# An antibody Fv against ribosomal protein uL23

A phenylalanine near the end of the target's chain reaches in between the two domains of an antibody Fv, and it is the most distinctive residue of this site. The target is bacterial uL23, a protein of the large ribosomal subunit. The structures and outcomes described here all come from computation, and none has been checked by experiment.

Target sequence: MEHYEIVRGPVVTEKTTLQKELNNQVTLKVDKRANRVQIKDAVEKSFNTKVKQVRTIKVKGKVKQRGKIIGKRKDWKKAIVTLMPGQRIDFFEGV

Starting design: VH: EVQLQQSGAELVRPGALVKLSCKASGFTITNFNIHWVKQRPEQGLEWIGWIRPDNGRTIYDPRFRGKASITADTSSNTAYLQLSSLTSEDAAVYYCATLTLYGGIIRDYWGQGTTLTVSA VL: DIQMTQSPSSLFASLGGKVTITCKASQDVRYYLAWFQHKPGKGPRLLIHYISALQPGIPSRFSGSGSGRDYSFSISNLEPEDIATYYCLQAFKPATFGGGTKLEIK

Computed backbone of the complex, before any changes:
């Protein structure tokens, strides 16, 4: 799995502040098949940065019912990535 | 308060060189990439390139290699865009910006823009 | 280089209406697709990144979708403040903007 296939975008959280973000922690949506090692490697290569730690959380897709039809949104994986001091991520750098 | 303050309007002659500045306040540029964008009314927006101020690494759009030079001075918390061999095609408004992804939020801060006029 | 073909170049629409703007990339840009708003006398403003993720403070009447090479941006319930030029941008390679769409509201 190529590194640019693993990271699926940021996850916006209401509790994030500028001061907390300057402690080098970012939250990303990632491919559900990716493990912490693959995510660390993908983030480091995709954004030319250095990762201290990765935590993952499997997020269950919501069940929706519309009349007699029951559907479920796809499960996805959240990665909480701690960068080494002085590191950053910029989506607009290019791959 | 986070702010990017750009230098004032420039009027220059063809063939000259100009250096535009972008001073940050409310944050330290070493923790952010600084991007430069060119805006012409009829051609729209063009991405010039960016710098990582902490190590000086830059990337340029191929169309701006040899035209643009992006630098930063961390002691003054300021990024610079230098444009050489100016022509009428370089007359534009130039913006600096941060777009650093942090905590799941892109921190998009933009300077007010600097108008560059090139006149014979 | 990745070229972004944005359509239409201009739009007229009514208050309360809906508009859709499209961008076609010359190659697959994965998830590296954003939408910007630009008003005269101001710097650009990021509205949407990663195809569909709204920036904080951007109303939910703004939306984005698409995949691969084909991307769409929509504004519903148009308000006078939405008068602006809108740009797509890919960031998979060195960033490139679409040609822009000037939105006017009657």
């Amino acid at each position: 799995m190529e590194h640019y296939e693993i990271v699926r975008g940021p996850v916006v959280t209401e509790k994030t502040t500028l001061q907390k973000e300057l402690n080098n922690q970012v939250t990303l949506k990632v491919d559900k098949r990716a493990n912490r090692v693959q995510i660390k490697d993908a983030v480091e290569k995709s954004f030319n940065t250095k990762v201290k730690q990765v935590r993952t959380i499997k997020v269950k897709g919501k069940v929706k019912q519309r009349g007699k039809i029951i559907g479920k949104r796809k499960d996805w994986k959240k990665a909480i990535v701690t960068l080494m001091p002085g590191q950053r991520i910029d989506f607009f750098e290019g791959v | 308060e986070v702010q990017l303050q750009q230098s004032g309007a420039e009027l220059v002659r063809p063939g000259a060189l100009v250096k535009l500045s972008c001073k940050a306040s409310g944050f330290t540029i070493t923790n952010f990439n600084i991007h430069w964008v060119k805006q012409r009314p009829e051609q729209g927006l063009e991405w010039i390139g960016w710098i990582r101020p902490d190590n000086g690494r830059t990337i340029y759009d191929p169309r701006f290699r040899g035209k643009a030079s992006i630098t930063a001075d961390t002691s003054s918390n300021t990024a610079y865009l230098q444009l050489s061999s100016l022509t009428s095609e370089d007359a534009a408004v130039y913006y600096c910006a941060t777009l650093t992804l942090y905590g799941g939020i892109i921190r998009d801060y933009w300077g007010q823009g600097t108008t560059l006029t090139v006149s014979a | 280089d990745i070229q972004m073909t944005q359509s239409p170049s201009s739009l007229f629409a009514s208050l309360g209406g809906k508009v859709t703007i499209t961008c076609k990339a010359s190659q697959d840009v994965r998830y590296y697709l954003a939408w910007f708003q630009h008003k005269p006398g101001k710097g650009p403003r990021l509205l949407i990144h990663y195809i569909s993720a709204l920036q904080p403070g951007i109303p939910s009447r703004f939306s984005g979708s698409g995949s691969g090479r084909d991307y769409s941006f929509s504004i519903s319930n148009l308000e006078p403040e939405d008068i602006a030029t809108y740009y797509c941008l890919q960031a998979f390679k060195p960033a490139t903007f679409g040609g822009g769409t000037k939105l006017e509201i009657k």

Numbering runs sequentially along each chain, without an antibody numbering scheme. Binder residues are marked VH or VL, and unmarked residues belong to the target.

That phenylalanine is Phe92, part of a loop running from Arg88 to Val95. At the start, VH meets the loop's charged residues, Arg88, Asp90 and Glu93, while VL lies against Tyr4, Arg8 to Pro10, Phe91 and Val95. Each design is built on the best design so far and compared with it.

## CDR-H1 and the rim of the site

Q: If the binder carried VH Asn31→Glu, VH Leu99→Tyr, VH Gly104→Asp and VL Tyr31→His, would its predicted binding get stronger?

A: No, it is predicted to weaken, and the starting design stays. Before the edits, VH Leu99 packs against Phe92, and VL Tyr31 lies against Arg8 and hydrogen-bonds to it. VH Asn31 only grazes Arg88, as VH Gly104 does Val11 and Val12. The model cannot place the variant reliably, so its contacts are unknown and no single edit can be blamed.

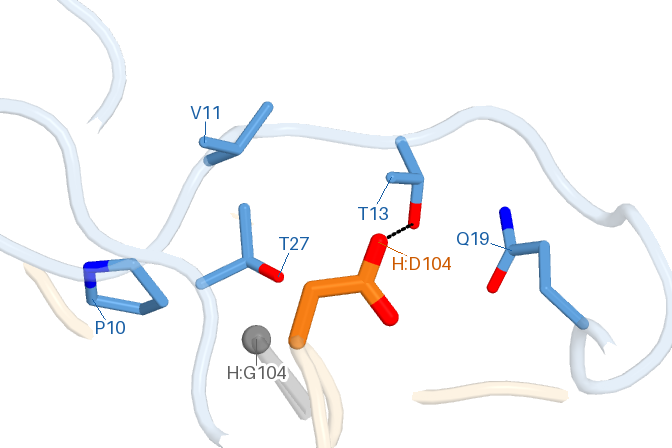
VH Gly104→Asp near Pro10, Val11 and Thr13, with the old side chain in gray, the new one in orange and target residues in blue. Dashes in these pictures mark polar contacts in a single prediction; only those that persist from model to model count as bonds in the text.

Q: Gain, loss or no change in predicted binding from VH Phe32→Tyr?

A: A predicted gain, and the edit is carried forward. VH Phe32 makes a backbone hydrogen bond to Arg88, whereas the tyrosine only brushes that residue and the bond now comes from VH Asn31. A hydroxyl may suit this polar edge, but the contacts do not explain the improvement.

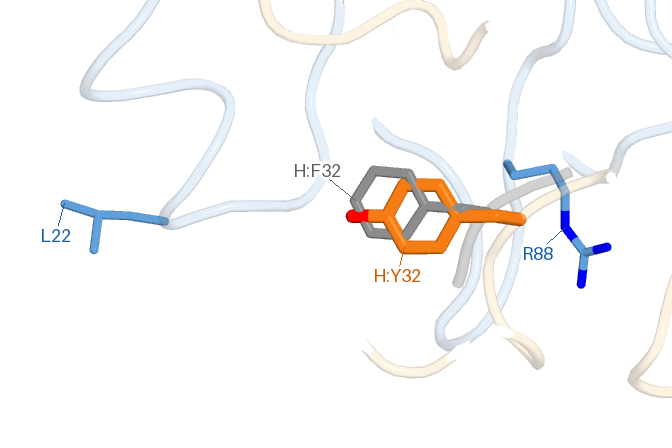
VH Phe32→Tyr with target Leu22 and Arg88.

Q: Say whether VH Asn31→Asp raises predicted binding.

A: It doesn't; it lowers it in the model, and the edit is dropped. An acid near Arg88 looks attractive, but the aspartate keeps the same backbone hydrogen bond and adds no salt bridge. Elsewhere, VH Leu101 gains packing on Pro10 and VH Arg52 loses packing on Asn48. These shifts offer no clear cause.

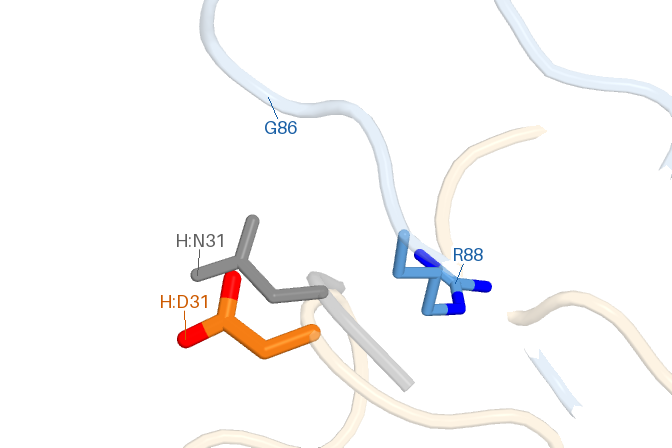
VH Asn31→Asp with target Gly86 and Arg88.

## Aromatic contacts around Arg8 and Phe91

Q: What do VH Asn31→Phe, VH Tyr102→Ile, VL Tyr31→Ile and VL Tyr32→Gln together do to predicted affinity?

A: They lower it sharply in the model, and none is kept. The replaced tyrosines all touch the target: VH Tyr102 at Glu21, VL Tyr31 at Arg8, and VL Tyr32 at Phe91 and Val95. VH Asn31 bonds to Arg88 through its backbone. No dependable binding arrangement emerges for the variant. Losing so much aromatic surface is a plausible cause, though the edits cannot be separated here.

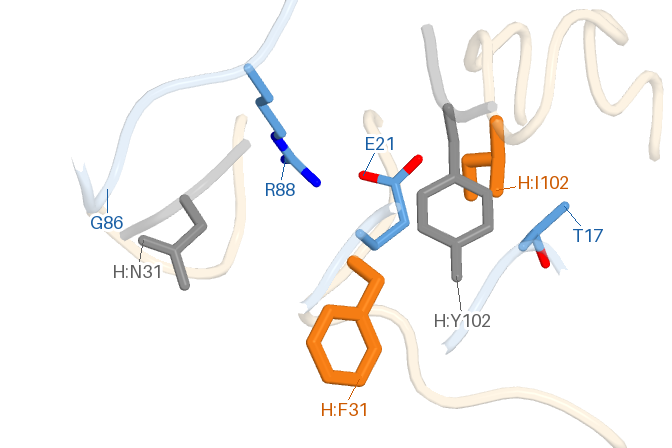
VH Tyr102→Ile and VH Asn31→Phe with target Thr17, Glu21, Gly86 and Arg88.

Q: Is VL Tyr32→Asn predicted to be a gain-of-affinity substitution?

A: No, it greatly reduces predicted affinity and is discarded. The tyrosine covers the hydrophobic side chains of Phe91 and Val95, and with asparagine the model finds no convincing fit. A short polar amide probably cannot replace that cover. Glutamine here may likewise have hurt the previous design.

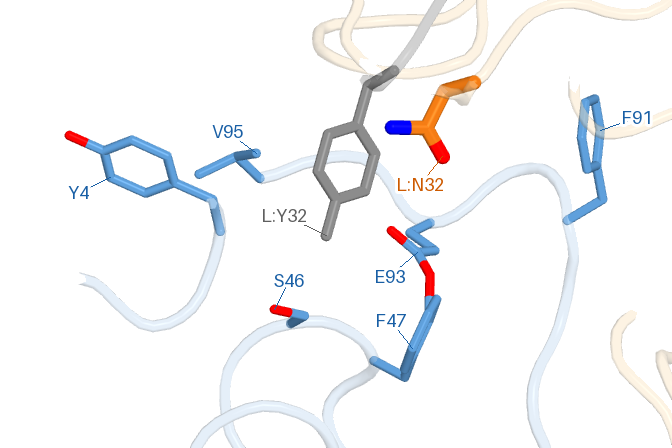
VL Tyr32→Asn with target Tyr4, Phe91, Glu93 and Val95.

Q: If the binder carried VL Tyr50→Leu, would its modelled binding get stronger?

A: No, it is expected to weaken, so the tyrosine stays. Its ring spans Arg8, Gly9, Pro10 and Phe91, while leucine reaches only Phe91. VL Tyr31 also loses its hydrogen bond to Arg8, VL Phe92 its packing on Tyr4, and VH Arg52 its packing on Asn48. This patch seems to need a broad, flat side chain as well as a hydrophobic one.

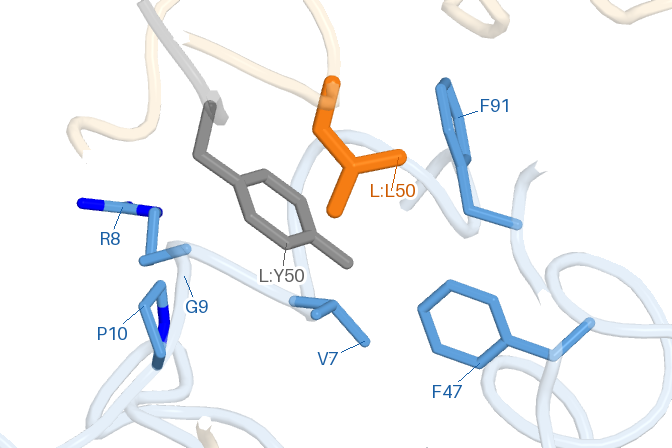
VL Tyr50→Leu with target Arg8, Gly9, Pro10 and Phe91.

## Around Glu93 and Ile89

Q: Gain, loss or no change in computed binding from VH Arg52→Gln?

A: A computed loss, and the arginine is retained. It forms a salt bridge with Glu93, hydrogen-bonds to the backbones of Phe47 and Asn48, and packs on Asn48. Glutamine keeps only the bond to Asn48. VH Asn33 and VH Trp50 also lose their hydrogen bonds to Glu93, and VL Tyr32 leaves Val95. Although the arginine sits near the like charge of Arg88, its polar network apparently outweighs any repulsion.

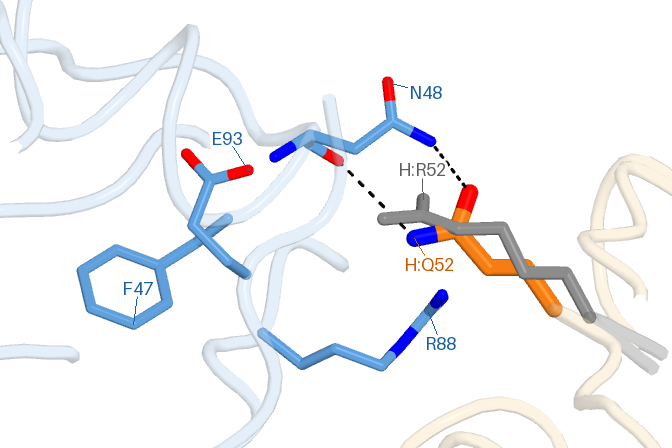
VH Arg52→Gln with target Phe47, Asn48, Arg88 and Glu93.

Q: Say whether combining VH Asn31→Asp, VH Leu101→Tyr, VL Ala53→Thr and VL Pro56→Arg raises predicted binding.

A: It does in the model, and all four edits are carried forward. VH Leu101 packs on Ile89 and shares a backbone hydrogen bond with it. Tyrosine keeps that bond and lays its ring against Pro10, Val26 and Phe91. VH Asp31 retains the backbone bond to Arg88. At VL positions 53 and 56, previously without steady contact, threonine skims Pro10 and Val12 while arginine stays clear. Elsewhere, VH Tyr102 gains packing on Asn23 and VH Trp47 loses it on Phe92.

Filling a hydrophobic patch with a ring is a plausible source of the gain, but no design isolates it. VH Asp31, unfavorable alone, may simply be riding along.

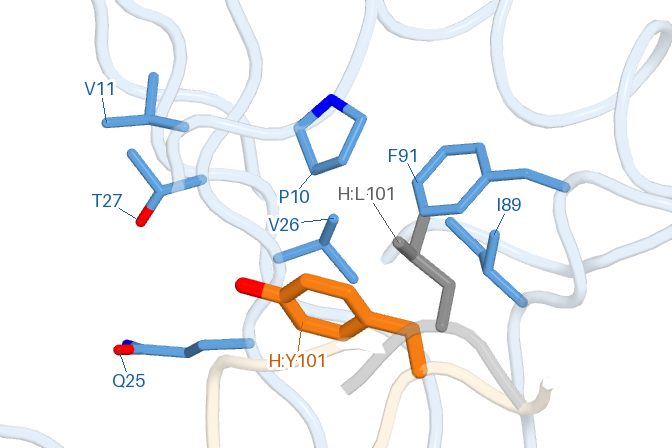
VH Leu101→Tyr with target Pro10, Val26, Ile89 and Phe91.

## The VL loops and their partners

Q: What does VL Arg30→Lys do to the binder's predicted affinity?

A: It raises it in the model, making this the best design so far. Both long, positive side chains pack against Tyr4. Across the interface, the backbone bond to Arg88 passes from VH Asp31 to VH Tyr32. The contacts give no evident reason for preferring lysine.

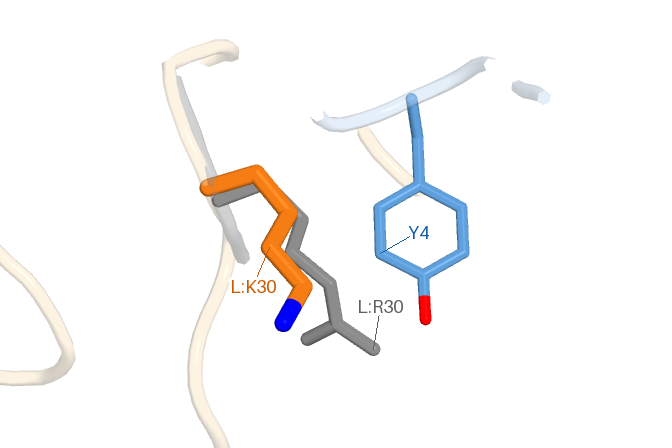
VL Arg30→Lys with target Tyr4.

Q: Is VL Ser52→Asp expected to be a gain-of-affinity substitution?

A: No, predicted affinity is essentially unchanged, and the serine stays. Neither residue touches the target steadily, so the added charge presumably has no partner. The backbone bond to Arg88 moves back to VH Asp31, which suggests that this exchange matters little.

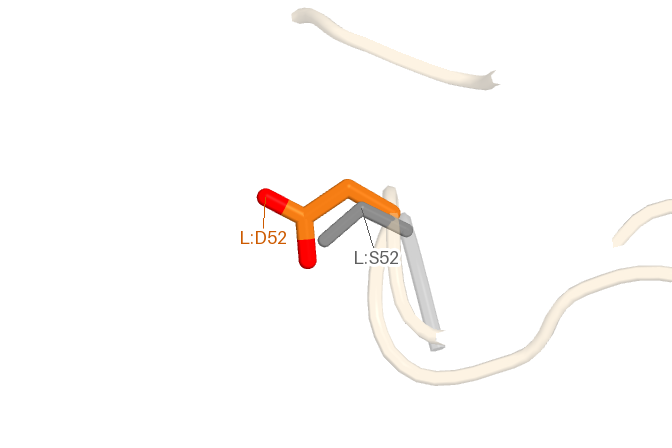
VL Ser52→Asp, with no target residue close enough to be drawn.

Q: If the binder carried VH Asn33→Tyr, VL Tyr32→Ile, VL Ala91→Ser and VL Phe92→Tyr, would its predicted binding get stronger?

A: No, it is predicted to weaken, and the set is dropped. VH Asn33 hydrogen-bonds to Arg88, Asp90 and Glu93. Tyrosine packs against them but bonds only to Glu93. VL Ile32 gives up the tyrosine's contact with Val95 and just grazes Phe91. VL Tyr92 still meets Tyr4 but loses the packing and backbone bond to Val95.

VL Ser91 keeps alanine's contact with Phe92 and adds a bond to the Phe91 backbone, while VH Arg52 loses its bonds to Phe47 and Asn48. A thinner polar network and the release of Val95 could both contribute, but the blame cannot be divided.

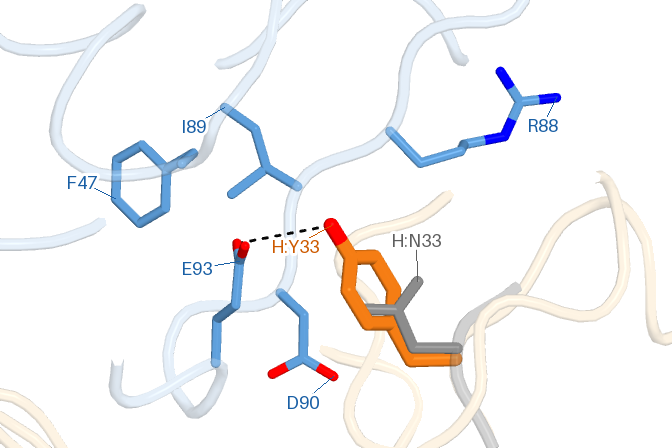
VH Asn33→Tyr with target Arg88, Asp90 and Glu93.

## The Phe92 pocket and the Arg88 edge

Q: Gain, loss or no change in predicted binding from VL His49→Thr?

A: No real change is predicted, so the histidine remains. This framework residue packs on Pro10, whereas threonine packs on Phe92. Meanwhile VH Ile106 loses contact with Phe92 and VL Tyr32 gains contact with Tyr4. The exchanges appear to cancel.

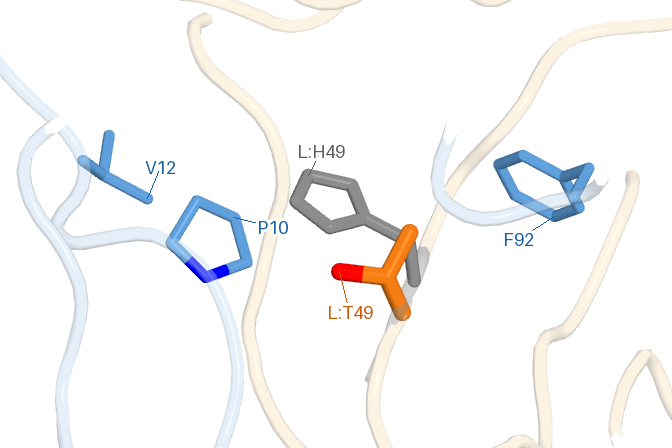
VL His49→Thr with target Pro10, Val12 and Phe92.

Q: Say whether VH Leu99→Val raises computed binding.

A: It doesn't; computed binding falls steeply, and the leucine is kept. Locally, valine looks good: it still touches Phe92 and adds packing and a backbone hydrogen bond with Phe91. However, VH Arg52 now lies against Arg88, having lost its salt bridge to Glu93 and its bonds to Phe47 and Asn48. Changing the shape of this pocket wall may reseat the target loop at the expense of distant polar contacts.

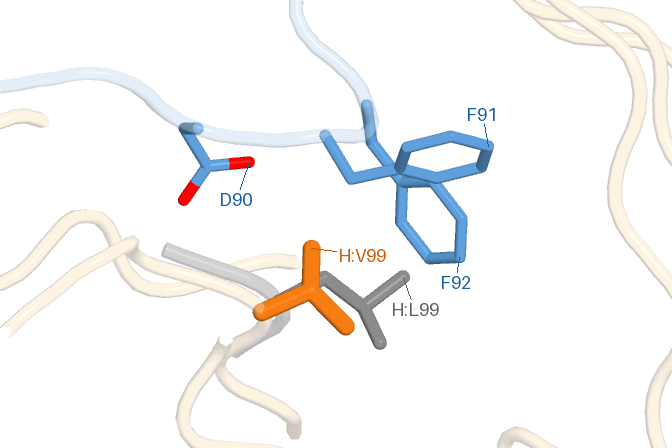
VH Leu99→Val with target Asp90, Phe91 and Phe92.

Q: What does VL Ala91→Leu do to predicted affinity?

A: Nothing meaningful; predicted affinity holds steady, and the alanine stays. Both side chains pack on Phe92. With leucine, neighboring VL Phe92 loses its packing and backbone bond to Val95, perhaps offsetting any benefit from the added bulk.

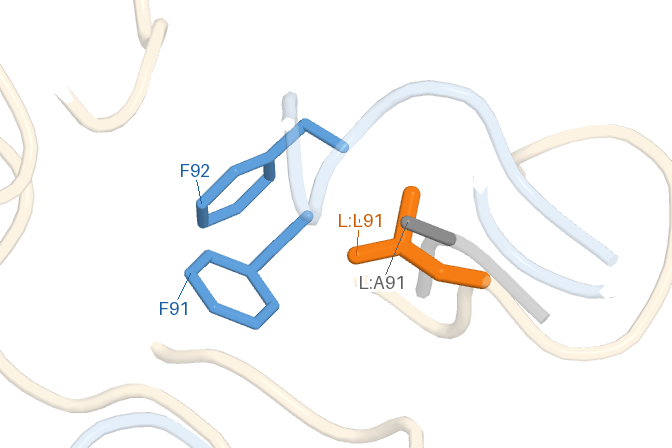
VL Ala91→Leu with target Phe91 and Phe92.

Q: Is VH Asp31→Glu predicted to be a gain-of-affinity substitution?

A: No, modelled affinity is about the same, and the edit is not kept. Both acids make only glancing contact with Arg88. Even with its longer reach, glutamate forms no salt bridge.

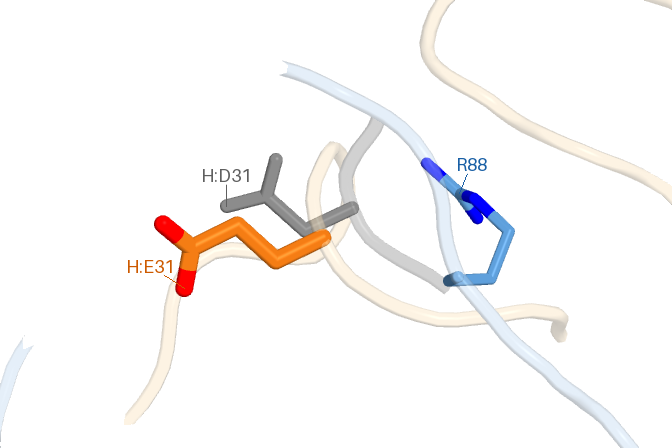
VH Asp31→Glu with target Arg88.

## The whole interface

The best design overall is the one completed by VL Arg30→Lys. It also carries VH Asn31→Asp, VH Phe32→Tyr, VH Leu101→Tyr, VL Ala53→Thr and VL Pro56→Arg. Its predicted binding is far better than the start's, though confidence in the modelled interface is only moderate. In this model, VL Arg56 also packs against Glu14.

Final design: VH: EVQLQQSGAELVRPGALVKLSCKASGFTITDYNIHWVKQRPEQGLEWIGWIRPDNGRTIYDPRFRGKASITADTSSNTAYLQLSSLTSEDAAVYYCATLTYYGGIIRDYWGQGTTLTVSA VL: DIQMTQSPSSLFASLGGKVTITCKASQDVKYYLAWFQHKPGKGPRLLIHYISTLQRGIPSRFSGSGSGRDYSFSISNLEPEDIATYYCLQAFKPATFGGGTKLEIK

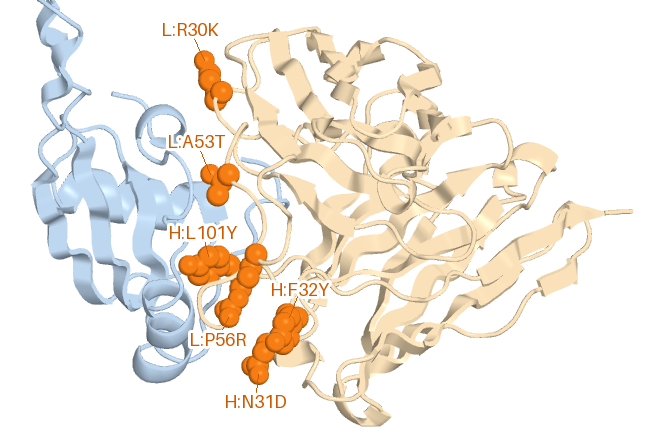
The whole final complex, with the target in pale blue, the binder in pale orange and side chains that differ from the start as orange spheres.

## What uL23 wants from a binder

The predictions favor a largely hydrophobic pocket for Phe92, lined by VH Leu99 and VH Ile106 along with VL Ala34, VL Phe36, VL Leu46, VL Leu89 and VL Ala91. Leucine is strongly preferred over valine at VH 99.

Around that pocket they favor aromatic rings: VL Tyr50 across Arg8 to Pro10 and Phe91, and VL Tyr32 by Val95. VH Tyr101 against Pro10, Val26 and Phe91 fits this pattern, although it is supported only in combination. Tyrosine at VH 32 and lysine at VL 30 are each preferred, for reasons that remain unclear.

The charged residues call for polar partners, most clearly VH Arg52 for Glu93 and the backbones of Phe47 and Asn48. VH Asn33, VH His35 and VH Asp54 complete the modelled network around Arg88, Asp90 and Glu93.

The predictions argue against shrinking VL Tyr32 or VL Tyr50, disturbing VH Arg52, or adding acids that find no salt bridge, which brings no benefit alone. They favor edits that add local contact while leaving the rest of the interface intact.